# Mutating a minibinder against an Asp23/Gls24 family protein

Target, an Asp23/Gls24 family envelope stress response protein from Chloroflexota: MNTVNNHTAIGKPAGRVLIAPRAIASIAAAAALQTDGVAGLTDPQGPPFVLPPGEARRGVDVHVHQNDLAVDVHLIVQTGRSIADVARAAQSAVRAALSFTLDLPEPTVNIRVQGVGGR

Starting minibinder, 67 residues: PNPRHEFTAELPSRDIRGELRTYEVTLRRIGPGQLEADIDNESTLSPEQRDDLIDRAAAEWGLAGAQ

Structure prediction before any mutation:
Amino acid sequence: MNTVNNHTAIGKPAGRVLIAPRAIASIAAAAALQTDGVAGLTDPQGPPFVLPPGEARRGVDVHVHQNDLAVDVHLIVQTGRSIADVARAAQSAVRAALSFTLDLPEPTVNIRVQGVGGR
Amino acid sequence: PNPRHEFTAELPSRDIRGELRTYEVTLRRIGPGQLEADIDNESTLSPEQRDDLIDRAAAEWGLAGAQ
């Protein structure tokens, strides 16, 4: 509670934000982008080039079934980096971010490397 | 408050009139897989602008917890 009025904050709107696939995708994309060796994310429905950072969530597919969460993250790995090592690091980072933010024990995270690039 | 239950970020966004403003976005974990969002002056935002701010705050929160 950072302010006091009508529950939590002055001017607070009524309502709740349930888990939305776009918010989950945004969490996953940010964690993947912060991973060393990731050049960026890419849209699996298009050519394998790096999405702008503000559109990175388009590189994440979110699947929610009952109480299970699975995400597919489509990466471009930096030239000269080990694809396997970068993919494992990205998977770990994404899993940690989703587990922490959503209080879920073990979300499924699949890393799909679509290409190599970047500088 | 414990940052693990609640996260606050100050984020820029244009309002519904196109003017750049800074918004205080607070996210709270209210149950497994459920987040609540509060934004100061939310009435100045379109639903899409509100959702974008929430997405950006959620991303920042996830990064803070992944350390």

The site is largely helical and nonpolar. Along the binder's helix, D55 pairs with target R22, A58 and L63 cover the target surface from I27 to Q34, and W61, G62 and A66 meet the stretch containing target A97, F100 and T101. Binder R29, G33 and L35 gather around target F100 to D103.

All structures and outcomes here are computed, and none comes from an assay. Each step mutates the best design so far, called the reference. Residues belong to the binder unless marked as the target's.

## P47D/D51E

Both mutations lie in the helix, where P47 has no lasting target contact and D51 grazes target R22. Is P47D/D51E harmful or helpful to the complex?

It is predicted to help, and the variant becomes the reference. D47 still has no steady partner, and E51 only brushes target R22. Extra negative charge near an arginine may be useful, but the contacts neither explain the gain nor single out a mutation.

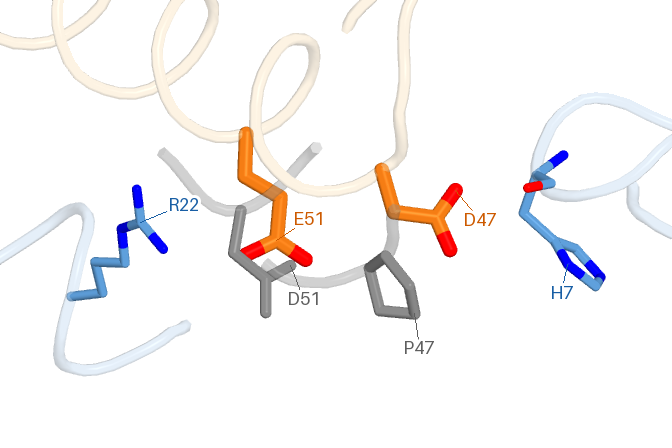
D51E and P47D with target H7 and R22, showing old side chains in gray, new ones in orange and target residues in blue. These views use one predicted model apiece and draw its polar contacts as dashes; the description keeps to bonds found in a majority of the models.

## P32Q/E36D/D47E/A58D

Loop residue P32 skims target L102, D103 and L104, and E36 on the third strand rests against target R16. In the helix, D47 has no steady partner and A58 sits on target I27. Do these four mutations make a better binder?

No, the prediction is a far worse one, with no reliable bound arrangement. Pressing a charged aspartate against nonpolar target I27 is a plausible cause, though A58D is not tested alone.

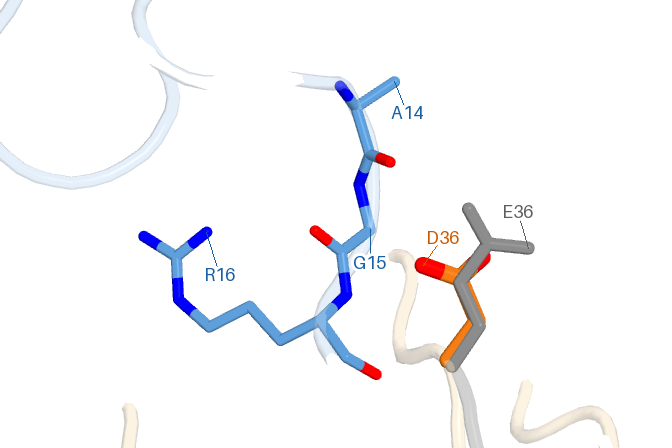
E36D with target A14, G15 and R16, the variant overlaid on the earlier design's pose.

## G65F

G65, near the end of the helix, lightly touches target F100. What is the impact of G65F on binding strength?

Predicted binding strength decreases sharply, and the binder cannot be placed with confidence. Two neighboring aromatic rings can pack well, but this position probably lacks room for a large side chain.

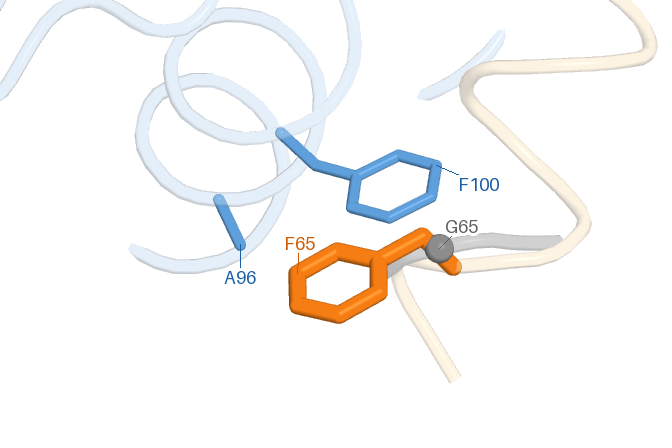
G65F with target A96 and F100.

## D55Q

In the helix, D55 lies against target R22 and S26 and forms a salt bridge with that arginine. Does D55Q harm or help the complex?

It harms the modelled complex. Q55 contacts target R22, A23 and R57 and hydrogen bonds to target S26 and R57. A neutral amide cannot keep the salt bridge, and the new bonds apparently do not repay that loss.

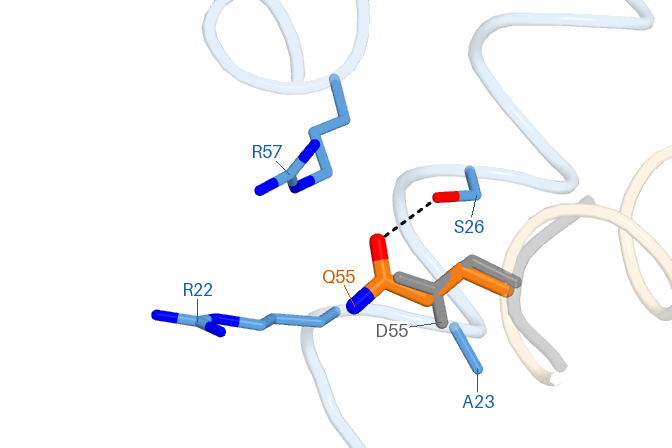
D55Q among target R22, A23, S26 and R57.

## E36D/A59Y

Strand residue E36 leans on target R16, while helix residue A59 just reaches target S26, I27 and A30. Does E36D/A59Y make a better binder?

No, it is predicted to be much worse, and its position on the target is uncertain. Tyrosine likely crowds a place where the helices approach closely. E36D could also contribute, since both variants carrying it have fared badly.

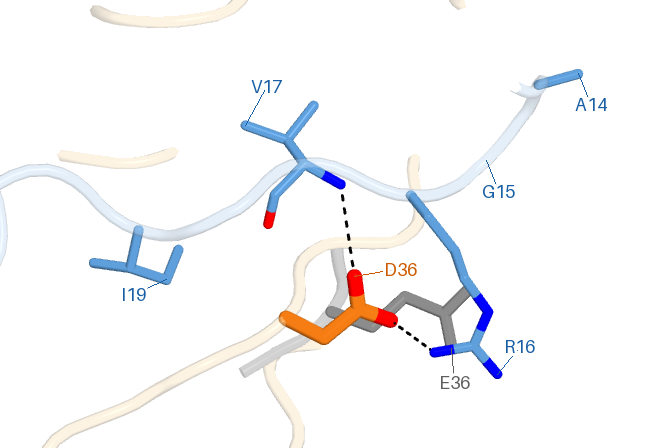
E36D with target A14, G15, R16, V17 and I19.

## L27Y/A37L/R50P/A66L

L27 on the second strand and R50 in the helix make no steady target contact. A37 on the third strand shares a backbone hydrogen bond with target R16, and helix residue A66 rests on target A97. How do these mutations affect binding strength?

Computed binding strength decreases, and the binder shifts. Y27 meets target L18 and A23, L37 keeps the backbone bond, and L66 covers target A31, A93 and A97. R4 and A58 also gain contacts, but E48 loses its salt bridge to target R22, D55 its packing with target S26, and G62 its hydrogen bond to target T101.

Proline lacks the backbone NH that helps hold a helix together, so R50P is a suspect, although the four effects cannot be separated.

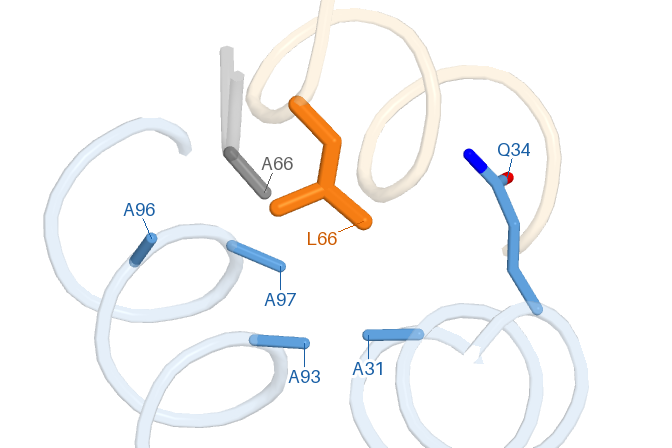
A66L with target A31, Q34, A93, A96 and A97.

## Q34F/L63F

The binder's Q34, on the third strand, grazes target I19. Helix residue L63 fits against target A30, A31 and Q34. Is Q34F/L63F harmful or helpful?

It is very harmful in the prediction, which gives no dependable complex. A rigid ring may not fit the space that leucine occupies, but either phenylalanine could be responsible.

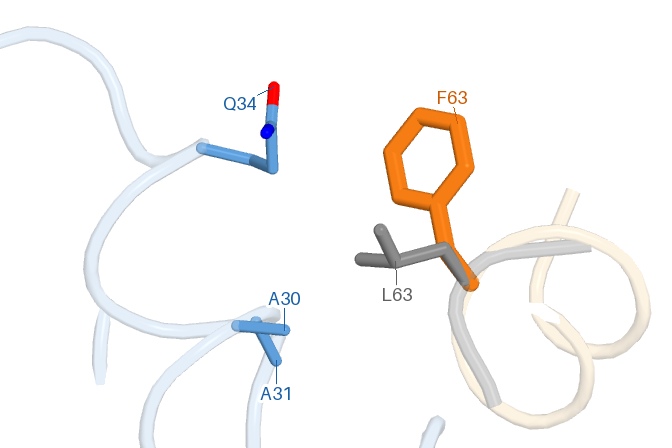
L63F with target A30, A31 and Q34.

## E36T/D55E

E36 contacts target R16 from the strand, while D55 touches target S26 and pairs with target R22 from the helix. Does E36T/D55E improve the binder?

No, it is expected to bind less well. T36 only skims target G15 and R16. E55 looks well connected, with salt bridges to target R22 and R57, a hydrogen bond to target S26 and contact with target A23. Those contacts do not explain the decline, which might reflect the cost of ordering a longer side chain or the change at 36.

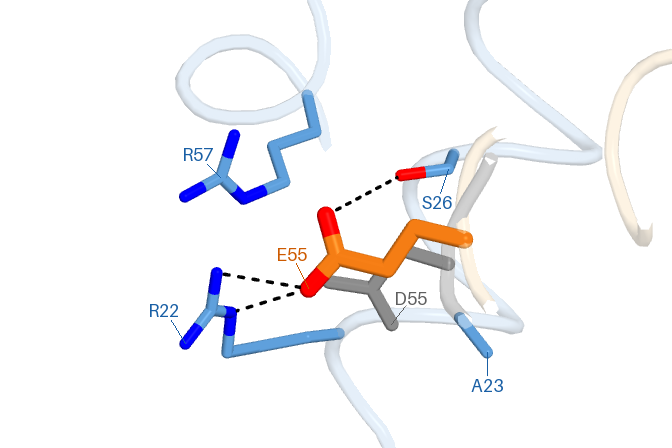
D55E among target R22, A23, S26 and R57.

## E36S

Here the strand glutamate that rests against target R16 is the only residue changed. What does E36S do to binding strength?

Predicted binding strength increases, and E36S joins the reference. S36 still lies against target R16, so the contacts offer no clear reason. The result does suggest that this neighboring arginine needs no acidic partner at 36.

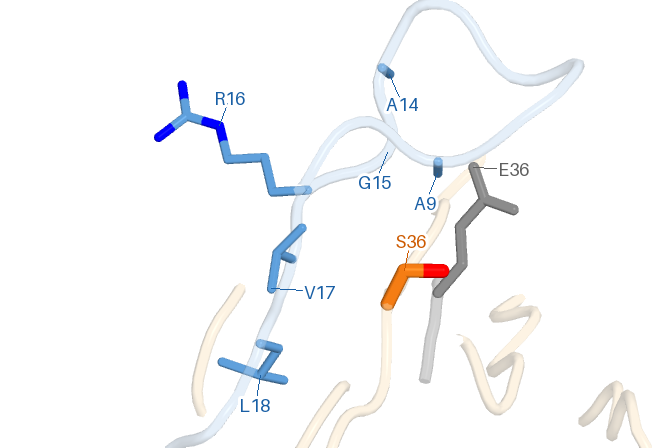
E36S with target A9, A14, G15, R16, V17 and L18.

## A66L

A66, at the helix's end, contacts only target A97. Is A66L on its own harmful or helpful to the complex?

It helps the modelled complex and is carried forward. L66 spans target A31, A93, A96 and A97. These small alanines offer a nonpolar patch that leucine probably buries more fully. The loss in the earlier variant containing A66L therefore likely arose from the accompanying mutations.

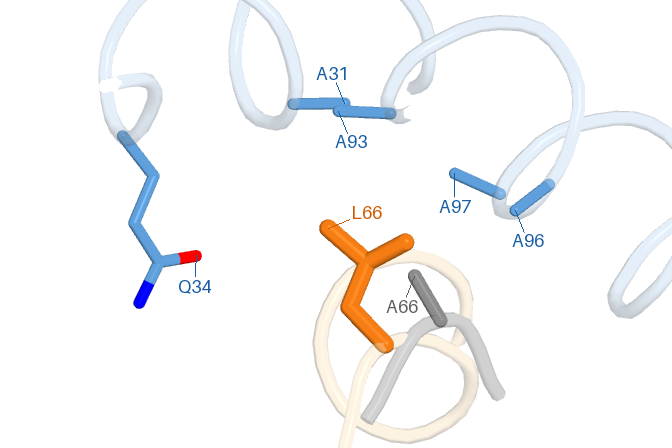
A66L beside target A31, Q34, A93, A96 and A97.

## S43A

S43 lies in a loop and has no regular contact with the target. Does S43A make a better binder?

No, the prediction is about the same, and the reference stands. A43 also finds no partner. A backbone hydrogen bond appears between L35 and target L18, without an evident benefit.

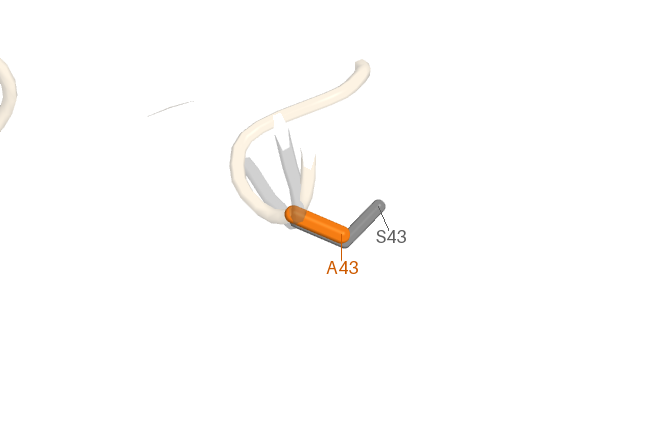
S43A, with no target residue near enough to draw.

## S36Q

In the current reference, strand residue S36 makes only glancing contact with target R16. Identify the impact of S36Q on binding strength.

Computed binding strength is essentially unaffected, so serine stays. Q36 brushes target G15, R16 and V17. Such light contact may be why two polar side chains of different lengths serve about equally.

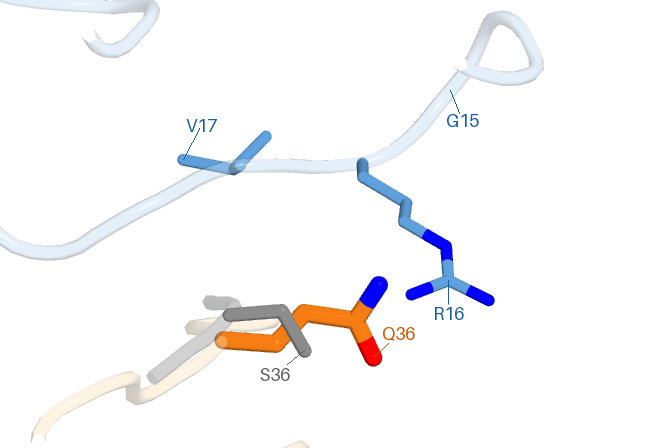
S36Q with target G15, R16 and V17.

## D55Q alongside S36 and L66

D55 now hydrogen bonds to the backbone of target A23, besides touching target S26 and forming its salt bridge with target R22. Is D55Q harmful or helpful in this setting?

It is again predicted to be harmful. Q55 lies against target R22 and R57 and hydrogen bonds to target S26 and R57, but the salt bridges from both 55 and E48 to target R22 are gone. The same outcome in two backgrounds supports a preference for negative charge here.

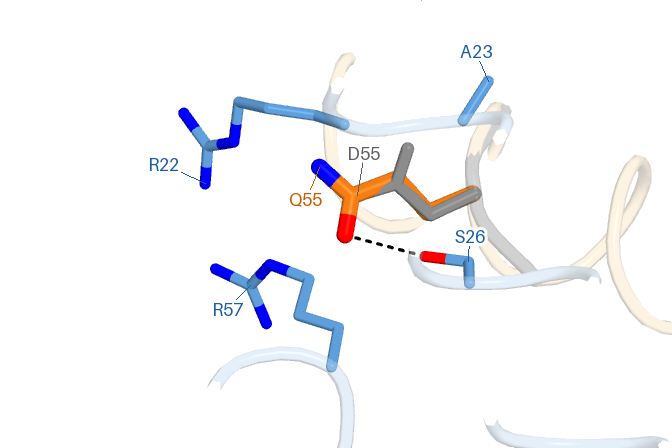
D55Q with target R22, A23, S26 and R57.

## P3L/S36E/A37P/D38R

Loop residue P3 and third-strand residues A37 and D38 have no steady target contacts in the reference, while S36 grazes target R16. Do these four mutations make a better binder?

Yes, by prediction they do, and all four enter the reference. E36 lightly touches target K12 and P37 target I19, while L3 and R38 have no steady partners. In the helix, E51 now packs against target R22 and D55 adds a salt bridge to target R57.

The benefit may thus be indirect, through better seating of the helix. No single mutation earns the credit, and the return of glutamate at 36 does not show that it beats serine.

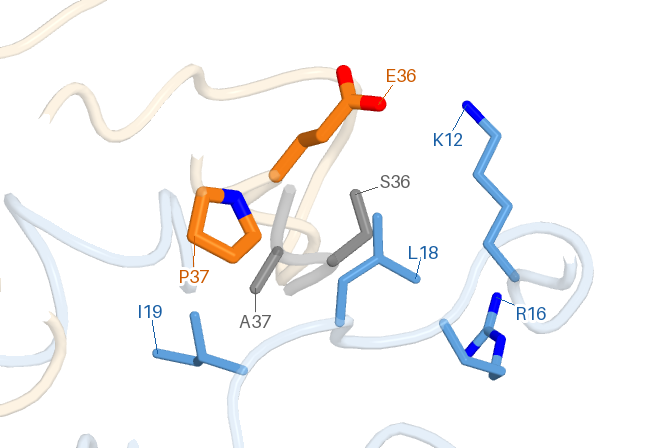
A37P and S36E with target K12, R16, L18 and I19.

## D55W/A59Q

D55 bridges target R22 and R57, contacts target S26 and bonds to the backbone of target A23. One helical turn away, A59 skims target S26, I27 and A30. What is the impact of D55W/A59Q on binding strength?

Predicted binding strength falls steeply, and no trustworthy placement emerges. Tryptophan cannot form the salt bridges, and both mutations add bulk to a close-fitting face. Either effect could account for the loss.

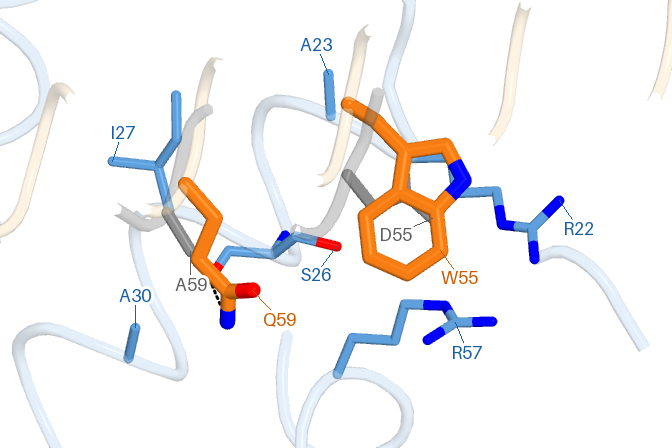
D55W and A59Q with target R22, A23, S26, I27, A30 and R57.

## G33L/L63D

Loop residue G33 shares a backbone hydrogen bond with target L102, and helix residue L63 rests on target A30 and Q34. Does G33L/L63D harm or help the complex?

It does great harm to the predicted complex, leaving its geometry unresolved. The loop may need glycine's backbone freedom, and aspartate brings charge to a largely nonpolar contact. This step cannot tell the two explanations apart.

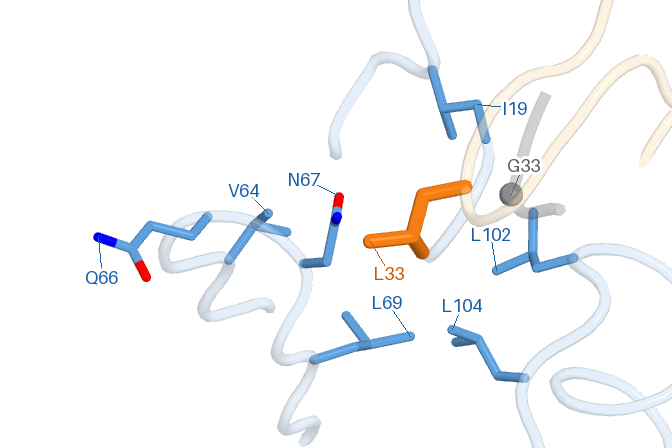
G33L with target I19, V64, Q66, N67, L69, L102 and L104.

## I16A

I16 is a loop residue with no lasting hold on the target. Does I16A improve the binder?

No, predicted binding is little different, and the mutation is not kept. A16 likewise makes no steady contact, which probably explains the tolerance. D55 loses its packing against target S26 at no evident cost.

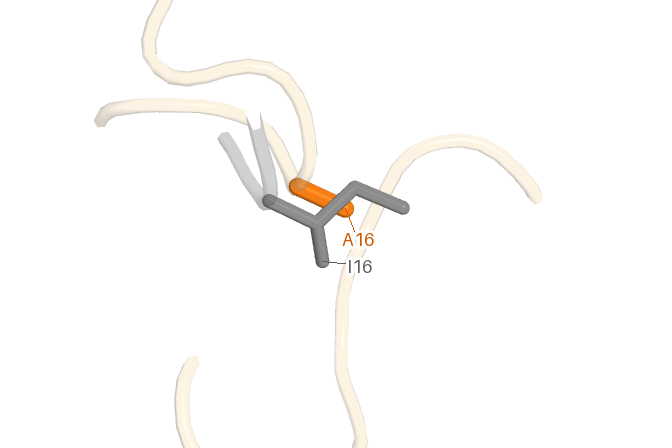
I16A, with no target residue close enough to show.

## D52P/L66V

Within the helix, D52 just reaches target R22, and L66 covers target A31, A93, A96 and A97. How does D52P/L66V affect binding strength?

Computed binding strength decreases greatly. P52 still grazes target R22, while V66 reaches only target A93 and A97. E48 loses its salt bridge to target R22, E51 its packing there, and D55 its bond to target A23. Proline may distort the acidic part of the helix while the shorter valine buries less surface, but their shares are unknown.

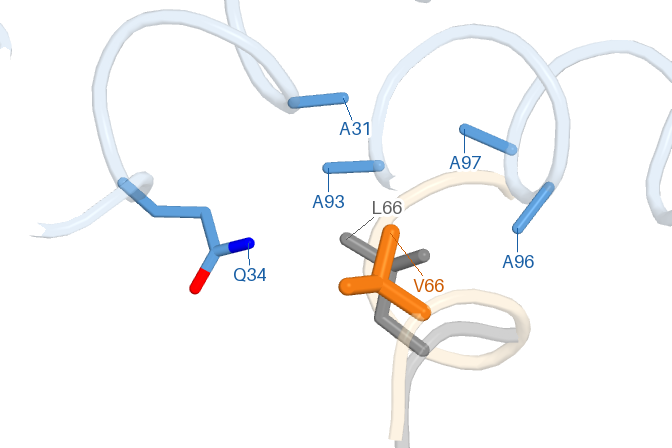
L66V with target A31, Q34, A93, A96 and A97.

## E51K/A59D

E51 lies against target R22, and A59, farther along the helix, lightly meets target S26, I27 and A30. Does E51K/A59D make a better binder?

No, it is predicted to be far worse, and the binder moves on the target. K51 puts positive charge near target R22, while D59 contacts target A30 and hydrogen bonds to target S26. L35 loses its packing with target I19, E48 its salt bridge to target R22, and D55 its bond to target A23. Repulsion at 51 and crowding at 59 are both plausible causes.

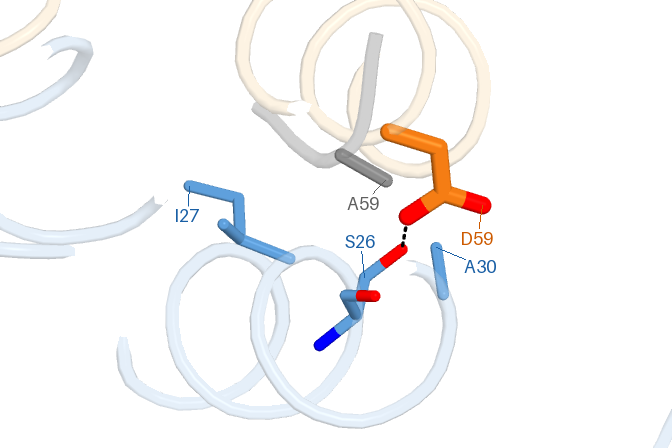
A59D with target S26, I27 and A30.

## The resulting design

The best design overall is the reference produced by P3L/S36E/A37P/D38R. It differs from the start by P3L/A37P/D38R/P47D/D51E/A66L, since position 36 has returned to glutamate. It is predicted to bind far better than the starting design, with a confidently modelled interface.

Final sequence: PNLRHEFTAELPSRDIRGELRTYEVTLRRIGPGQLEPRIDNESTLSDEQREDLIDRAAAEWGLAGLQ

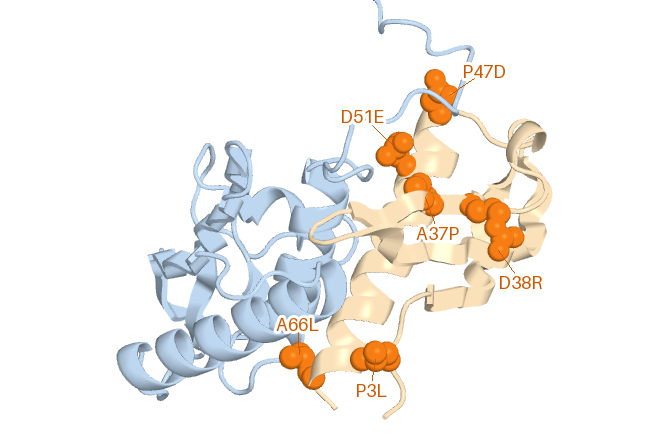
The whole final complex, with the target pale blue, the binder pale orange and side chains that differ from the start as orange spheres.

## What this target wants from a binder

The predictions favor a helix with an acidic stretch followed by a nonpolar one. E48, E51 and D55 surround target R22, and D55 also pairs with target R57. Aspartate at 55 beats glutamine directly, and variants carrying glutamate or tryptophan there also lose, though each has a second mutation.

Farther along, the favored designs keep alanine at 58 and 59 near target I27, tryptophan at 61 against target F100 and T101, and leucine at 63 on target A30 and Q34. Leucine at 66, covering the target's alanine patch, is the clearest case where a larger side chain helps.

Hydrogen bonds from R29, G33 and G62 hold the target's F100 to L102 segment, while nonpolar I30, L35 and I54 cover target L18 and I19. These roles come from the modelled structure and are not tested individually. Loop positions 16 and 43 tolerate alanine, and position 36 accepts serine, glutamine or glutamate, depending on context.

The predictions argue directly against phenylalanine at 65 and a neutral amide at 55. With less certainty, because the mutations come in groups, they disfavor positive charge at 51, proline at 50 or 52, replacing G33, and added bulk or charge at 58, 59 and 63.